# A nanobody against SirA, swap by swap

The target is the sporulation inhibitor of replication protein SirA from Paenisporosarcina cavernae.

Target sequence: MGLVREYIVIHVKEEYVPFIHGKENHIHELFTDTYSLKKEIPLEFMYVCKELYWEEFMNVVASQTQEDYVHFSINKPTIFMHHPIKGEANITIFDQFIHISCKGNAMLDLDIFSLLSKTSNTYFAFQKNSKSYGWLRPIKHFV

Starting nanobody (VHH): EVQLVESGGGLVQAGGSLRLSCVASGITIKNHNMAWYRQPPGNERDWVATIGTNGAVYADSVKGRFTVSRDNAKNTLYLQMNSLEPEDTATYYCWDNKAKIWGQGTLVTVSS

Structure prediction before any mutation:
């Protein structure tokens, strides 16, 4: 019985980032309530989230070095990621969100977030069965 | 006009080999993220392989049997398909992720 960490990641449209920024706790509560009951993301998220395209992630994976002994096994829509020390993860790319399941060292989770962040700066993650949530990269607006 | 044109499909026996070509015109494909997809009869278009600047990535079902490559001088993407199986029967499409365009497809039929 290994400890498994699960995340839902949404790709927020740039024009809605200011609307969500500052309301993250409310959005987290909406997600948690809906996902617990329906195993779906809230319908509200469909209006503020971009569709996800497989090739954007394949571009990133194809450009990865193998220096850290990371092995990728790919069966669309799922990317399996294995590191002999850090552990393993399944990353499933749905049309409107990403599901991540991680087993092992939490350093693997950071590697996955770094990988995803190469495709966009506006990913927002919710950890299932946890109070943890946040942007994968800092929102950079100093007006 | 920007086009991708696939060729090299045909009928081949199981265990055989084919090499598909995708010739680009109206754009230069050097350093583009490009991919091969296939659509089996009666099924959705499915990802086969992607080639980027620093390497290639393959679907598990073709890894070790298929090789994607690029010839920048000929502005052409290739898919070398070895150890073909009947399950590889499909129309094969070239995709340029930067230009957001598909080719017209080339049919591969693998008989048992």
């Amino acid at each position: 019985m290994g400890l498994v960490r699960e995340y839902i990641v949404i790709h927020v449209k740039e024009e809605y980032v200011p609307f969500i920024h500052g309301k993250e706790n409310h959005i987290h509560e909406l997600f948690t309530d809906t996902y617990s009951l329906k195993k779906e993301i809230p319908l509200e998220f469909m209006y503020v989230c971009k569709e996800l395209y497989w090739e954007e992630f394949m571009n990133v994976v194809a450009s990865q070095t193998q220096e850290d002994y990371v092995h990728f096994s790919i069966n669309k829509p799922t990317i399996f990621m294995h590191h002999p020390i850090k552990g393993e993860a399944n990353i499933t790319i749905f049309d409107q969100f990403i599901h991540i399941s991680c087993k092992g060292n939490a350093m693997l989770d950071l590697d996955i977030f770094s990988l995803l962040s190469k495709t966009s700066n506006t990913y927002f993650a919710f950890q299932k069965n946890s109070k943890s949530y946040g942007w994968l990269r800092p929102i950079k607006h100093f007006v | 006009e920007v086009q991708l044109v696939e060729s090299g499909g045909g009928l081949v026996q199981a265990g055989g080999s084919l090499r598909l070509s995708c010739v680009a015109s109206g754009i230069t494909i050097k350093n583009h993220n490009m991919a091969w997809y296939r659509q089996p009869p009666g099924n959705e278009r499915d990802w086969v392989a992607t080639i980027g600047t620093n390497g290639a990535v393959y679907a598990d079902s073709v890894k070790g049997r298929f090789t994607v490559s690029r010839d920048n001088a000929k502005n052409t993407l290739y898919l070398q398909m070895n150890s073909l199986e009947p399950e590889d029967t499909a129309t094969y499409y070239c995709w340029d992720n930067k230009a957001k365009i598909w080719g017209q497809g080339t049919l591969v039929t693998v008989s048992s």

The site on SirA combines a helical stretch (Trp54 to Ser63) with a strand (Phe72 to Asn75). Target Glu55 is surrounded by binder Asn33, Tyr37, Trp47, Thr50, Trp95 and Asn97. Binder Trp47 and Val57 cover a nonpolar patch around target Met58 and Ile74, and binder Asp60 hydrogen-bonds to the strand. Numbering is sequential along each chain and follows no antibody scheme.

Every structure and outcome here is computed, and none rests on a measurement. Each variant is made from the best design so far, the parent, and compared with it.

## CDR2 and the nonpolar patch

V57P replaces a CDR2 valine that rests against target Met58, Val61, Ala62 and Ile74. The variant is predicted to bind much more weakly than the parent and has no reliable placement on SirA. Proline removes a backbone NH and restricts the chain, which may spoil the fit to the patch.

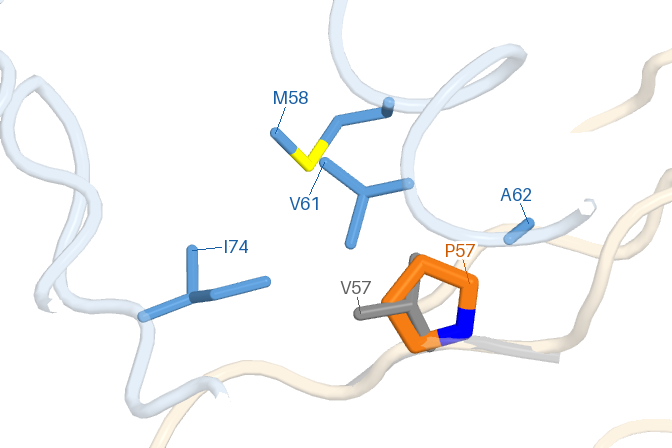
V57P is overlaid on the parent's pose, with the old side chain gray, the new one orange, and target Met58, Val61, Ala62 and Ile74 blue. Here and below, any dashes link polar atoms that lie close in one sampled model; some don't hold up in repeat predictions, and the text doesn't count them.

G52A+A59I enlarges two CDR2 residues: Gly52, which grazes target Ala62, and Ala59, which grazes target Ile74. Predicted binding is far weaker. No dependable model of the complex emerges, and although added bulk is a possible cause, either swap could be responsible.

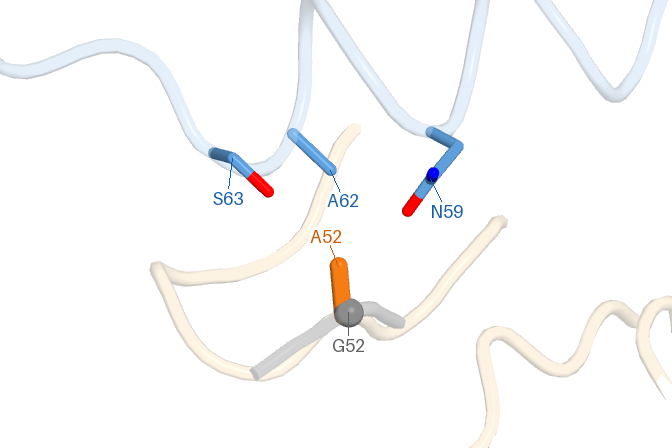
G52A is shown on the parent's pose near target Asn59, Ala62 and Ser63.

A35L+V57L puts leucine at binder Ala35, at the fringe of target Glu55, and at Val57 on the nonpolar patch. The pair is predicted to bind much more weakly, with its position left uncertain. Leucine may be too long for the patch, or may crowd the binder residues around Glu55.

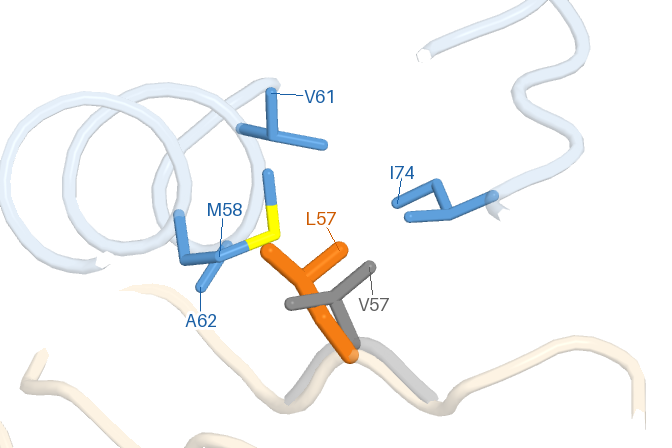
V57L is laid onto the parent's pose against target Met58, Val61, Ala62 and Ile74.

## Around target Glu55

W95R exchanges a CDR3 tryptophan lying against target Glu55 for arginine. The prediction is much weaker binding, with no settled docking arrangement. A positive charge near the glutamate is apparently not enough in this parent, perhaps because the flexible arginine does not replace the ring's packing.

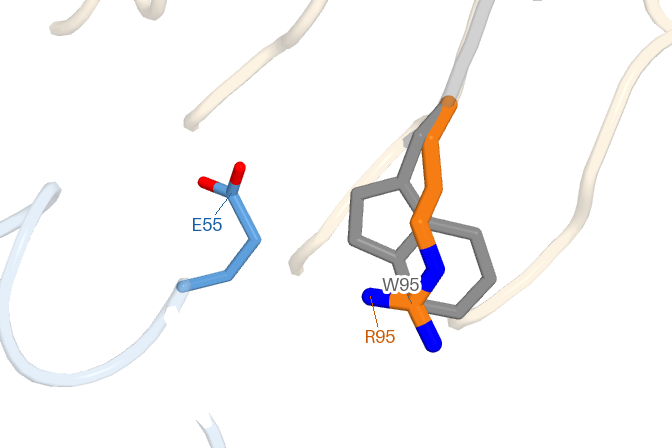
W95R appears on the parent's pose beside target Glu55.

In CDR1, N33W replaces an asparagine that hydrogen-bonds to the backbone of target Glu55 and touches target Asn59. This variant is expected to bind far more weakly. Its contacts cannot be assigned with confidence, but a large indole probably fits poorly so close to the helix.

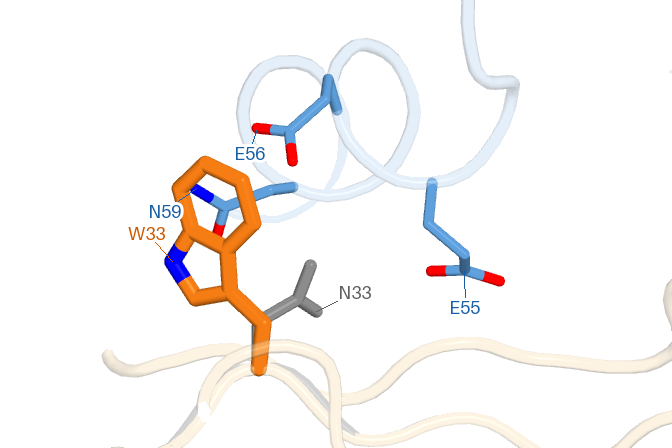
N33W is superimposed on the parent's pose with target Glu55, Glu56 and Asn59.

G52L+W95K changes both the binder glycine that skims target Ala62 and the tryptophan against target Glu55. Modelled binding weakens sharply, and no trustworthy pose results. Lysine gives up the ring's broad surface while leucine adds bulk beside the helix, and their effects cannot be separated.

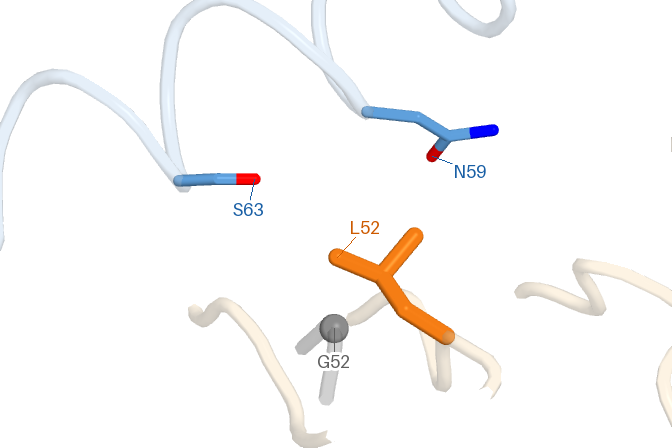
G52L is shown with target Asn59 and Ser63.

T50V+G55S alters binder Thr50, which hydrogen-bonds to target Glu55 and leans on target Met58, and binder Gly55, in marginal contact with target Ala62. The variant is predicted to bind much more weakly and cannot be placed reliably. Valine keeps threonine's shape but lacks its hydroxyl, and serine may disfavor a loop conformation open to glycine. Either could explain the loss.

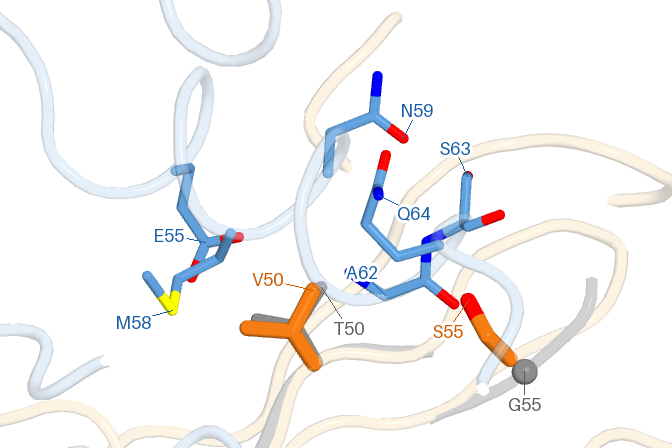
T50V+G55S is overlaid on the parent's pose among target Glu55, Met58, Asn59, Ala62, Ser63 and Gln64.

W95R+N97T changes two CDR3 residues that both touch target Glu55, with Asn97 also hydrogen-bonding to target Glu56. This pair is predicted to bind more tightly and becomes the parent.

Arg95 forms a salt bridge with Glu55, while Thr97 sits against Glu55 and hydrogen-bonds to target Asn59. Binder Asn33 moves its hydrogen bond from the Glu55 backbone to Asn59, and binder Lys63 gains one to the backbone of target Phe72. Glu55 loses its packing with binder Tyr37 and its hydrogen bond with binder Trp47.

Since W95R alone fares badly, N97T is what makes the difference when Arg95 is present. Threonine may seat CDR3 so that the salt bridge can form. Whether it would help without the arginine is untested.

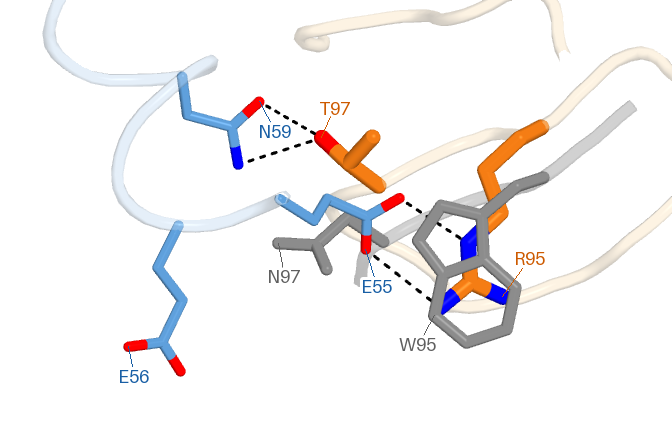
W95R+N97T is shown with target Glu55, Glu56 and Asn59.

## CDR2 near the end of the helix

On the parent now carrying W95R+N97T, A56Q lengthens a CDR2 residue with no consistent target contact. Predicted binding is about the same, so the swap is not kept. Gln56 only brushes target Ala62, and binder Asn33 loses its hydrogen bond to target Asn59. The position seems peripheral enough to tolerate glutamine without profiting from it.

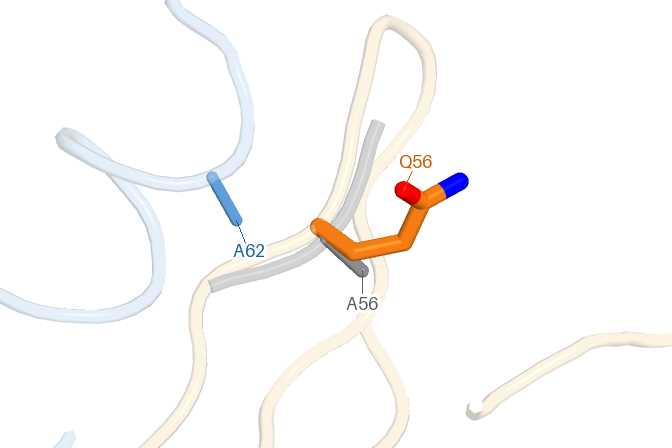
A56Q is shown next to target Ala62.

G52N+N54S replaces binder Gly52, lightly touching target Ala62, and binder Asn54, which contacts target Ser63 and hydrogen-bonds to its backbone. The variant is predicted to bind about as tightly as the parent, which stays in place.

Asn52 hydrogen-bonds to target Asn59 and Ser63, while Ser54 still touches Ser63 without the backbone bond. Binder Tyr37 and Val57 gain packing on target Glu55 and Met58, respectively, but binder Thr50 loses target Ala62 and binder Thr97 loses its bond to Asn59. Gains and losses plausibly cancel.

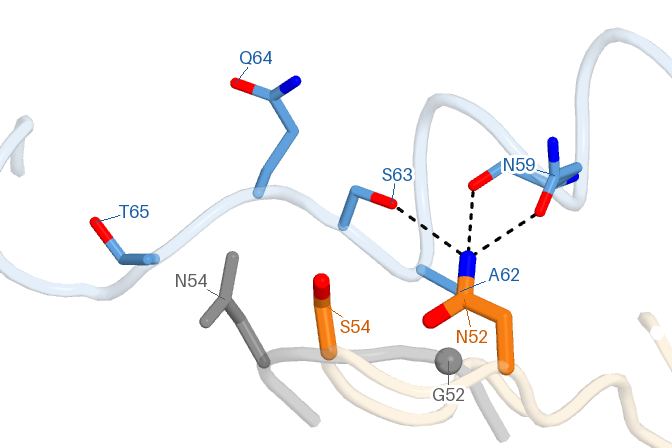
G52N+N54S appears with target Asn59, Ala62, Ser63, Gln64 and Thr65.

N54W puts tryptophan in place of the binder asparagine bonded to the backbone of target Ser63. Much weaker binding is predicted, and the geometry of the complex is unresolved. This spot accommodates asparagine or serine, so the ring is probably too large.

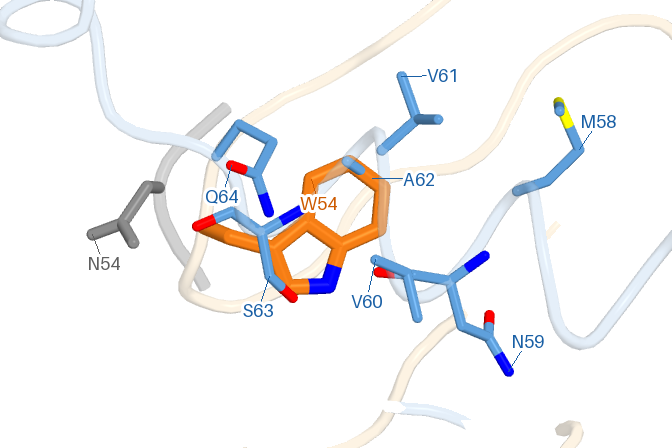
N54W is laid onto the parent's pose along target Met58 through Gln64.

G52D introduces a carboxylate where the binder's glycine just reaches target Ala62. The variant is predicted to bind far more weakly, with no convincing pose. The similarly sized asparagine is tolerated alongside N54S, which points to charge: aspartate may be costly to bury without a positive partner.

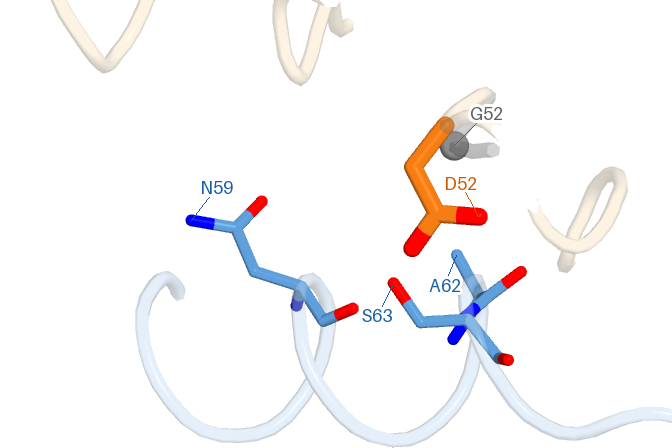
G52D is placed on the parent's pose near target Asn59, Ala62 and Ser63.

## The strand edge and the helix face

Y58F removes the hydroxyl from a CDR2 tyrosine in glancing contact with target Ile74. Computed binding is essentially unchanged, and the parent keeps its tyrosine. Phenylalanine makes the same faint contact, suggesting that the hydroxyl contributes little.

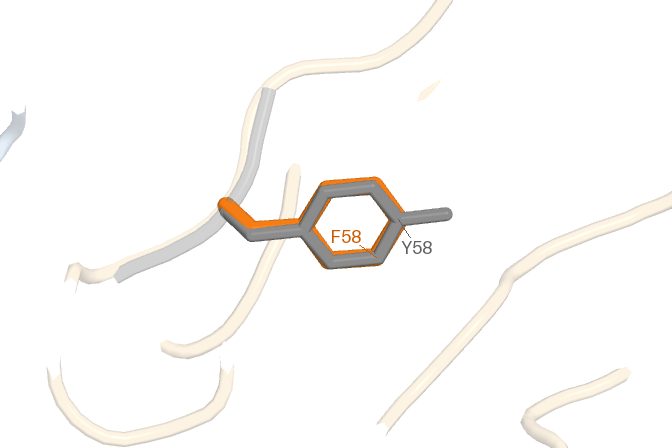
Y58F is shown with no target residue near enough to draw.

T97D replaces the CDR3 threonine that lies against target Glu55 and hydrogen-bonds to target Asn59. This variant is predicted to bind much more weakly. Asp97 still touches Glu55 but loses the Asn59 bond. Glu55 also loses its hydrogen bond with binder Tyr37 and its packing with Arg95, and binder Thr50 parts from target Ala62. Repulsion between the two carboxylates is a likely cause.

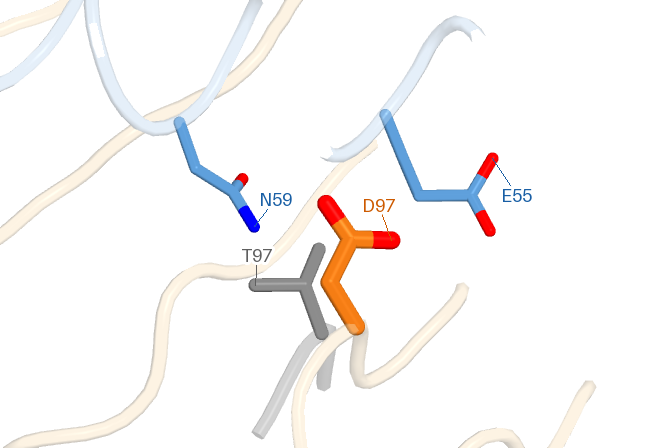
T97D is shown with target Glu55 and Asn59.

G52T gives a small, hydroxyl-bearing side chain to the binder position that grazes target Ala62. Tighter binding is predicted, and the swap joins W95R+N97T in the parent.

Thr52 rests on target Asn59 and hydrogen-bonds to target Ser63. Binder Thr50 shifts its packing from Ala62 to Asn59, and binder Val57 gains contact with target Met58. Binder Asn33 loses its bond to Asn59, and Arg95 loses packing on target Glu55 but keeps the salt bridge. Threonine probably suits this polar stretch because it is compact, neutral and able to hydrogen-bond, a combination that alanine, leucine and aspartate lack.

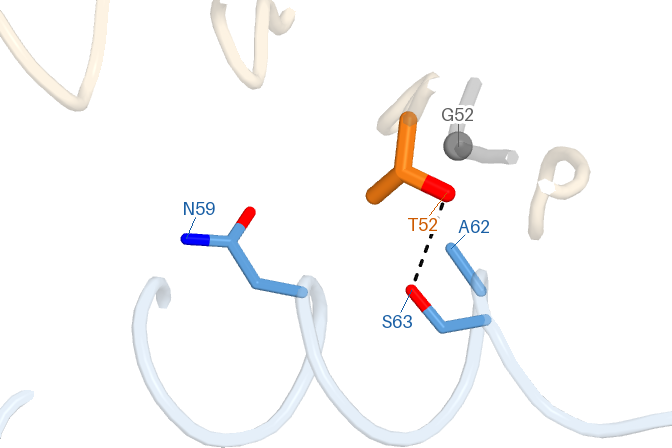
G52T appears beside target Asn59, Ala62 and Ser63.

T50Y substitutes tyrosine for the binder threonine now nestled against target Met58 and Asn59. Predicted binding falls steeply, so the parent stands. No reliable complex is available to inspect, but a ring this large in the middle of the interface would probably push the helix away.

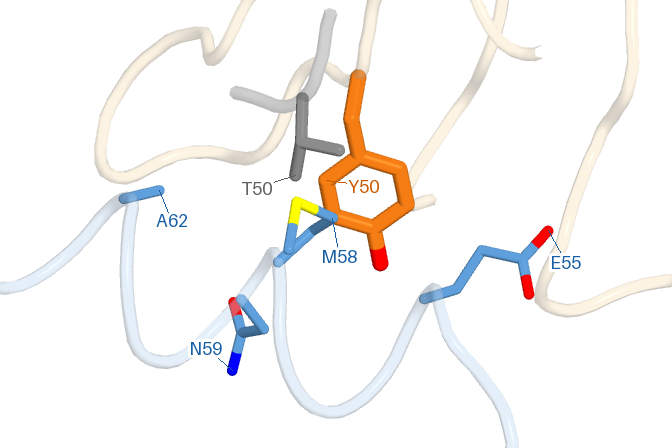
T50Y is overlaid on the parent's pose with target Glu55, Met58, Asn59 and Ala62.

## The whole interface

The best design carries G52T+W95R+N97T. It is predicted to bind much more tightly than the starting nanobody, and its modelled interface is moderately confident.

Final sequence: EVQLVESGGGLVQAGGSLRLSCVASGITIKNHNMAWYRQPPGNERDWVATITTNGAVYADSVKGRFTVSRDNAKNTLYLQMNSLEPEDTATYYCRDTKAKIWGQGTLVTVSS

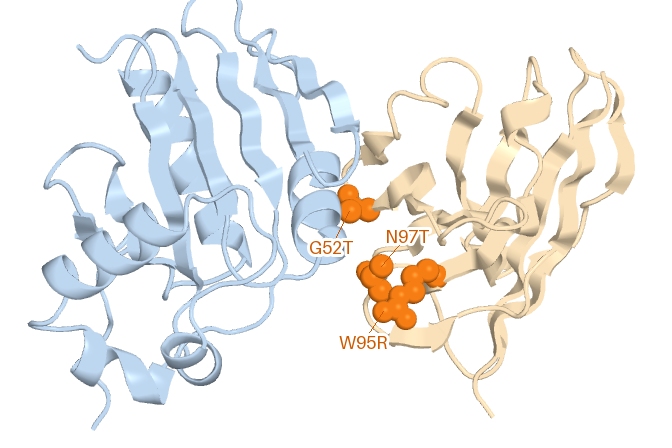
The final complex shows SirA in pale blue and the nanobody in pale orange, with side chains that differ from the start as orange spheres.

The predictions favor a binder that meets the polar side of the SirA helix with one positive charge and compact, neutral side chains. Binder Arg95 pairs with target Glu55, but is favored here only together with Thr97, which bonds to target Asn59. Binder Thr52 bonds to target Ser63, while Asn33, Thr50 and Asn54 fit closely along the helix.

Binder Trp47 and Val57 supply nonpolar cover for target Met58 and Ile74, and binder Asp60 and Lys63 hydrogen-bond to the strand's backbone. Of these four, only Val57 is varied, so the case for the others rests on modelled contacts.

The predictions disfavor large aromatics at binder positions 33, 50 and 54, aspartate at 52 or 97, and proline at 57. The swaps tried at 56 and 58 make little difference.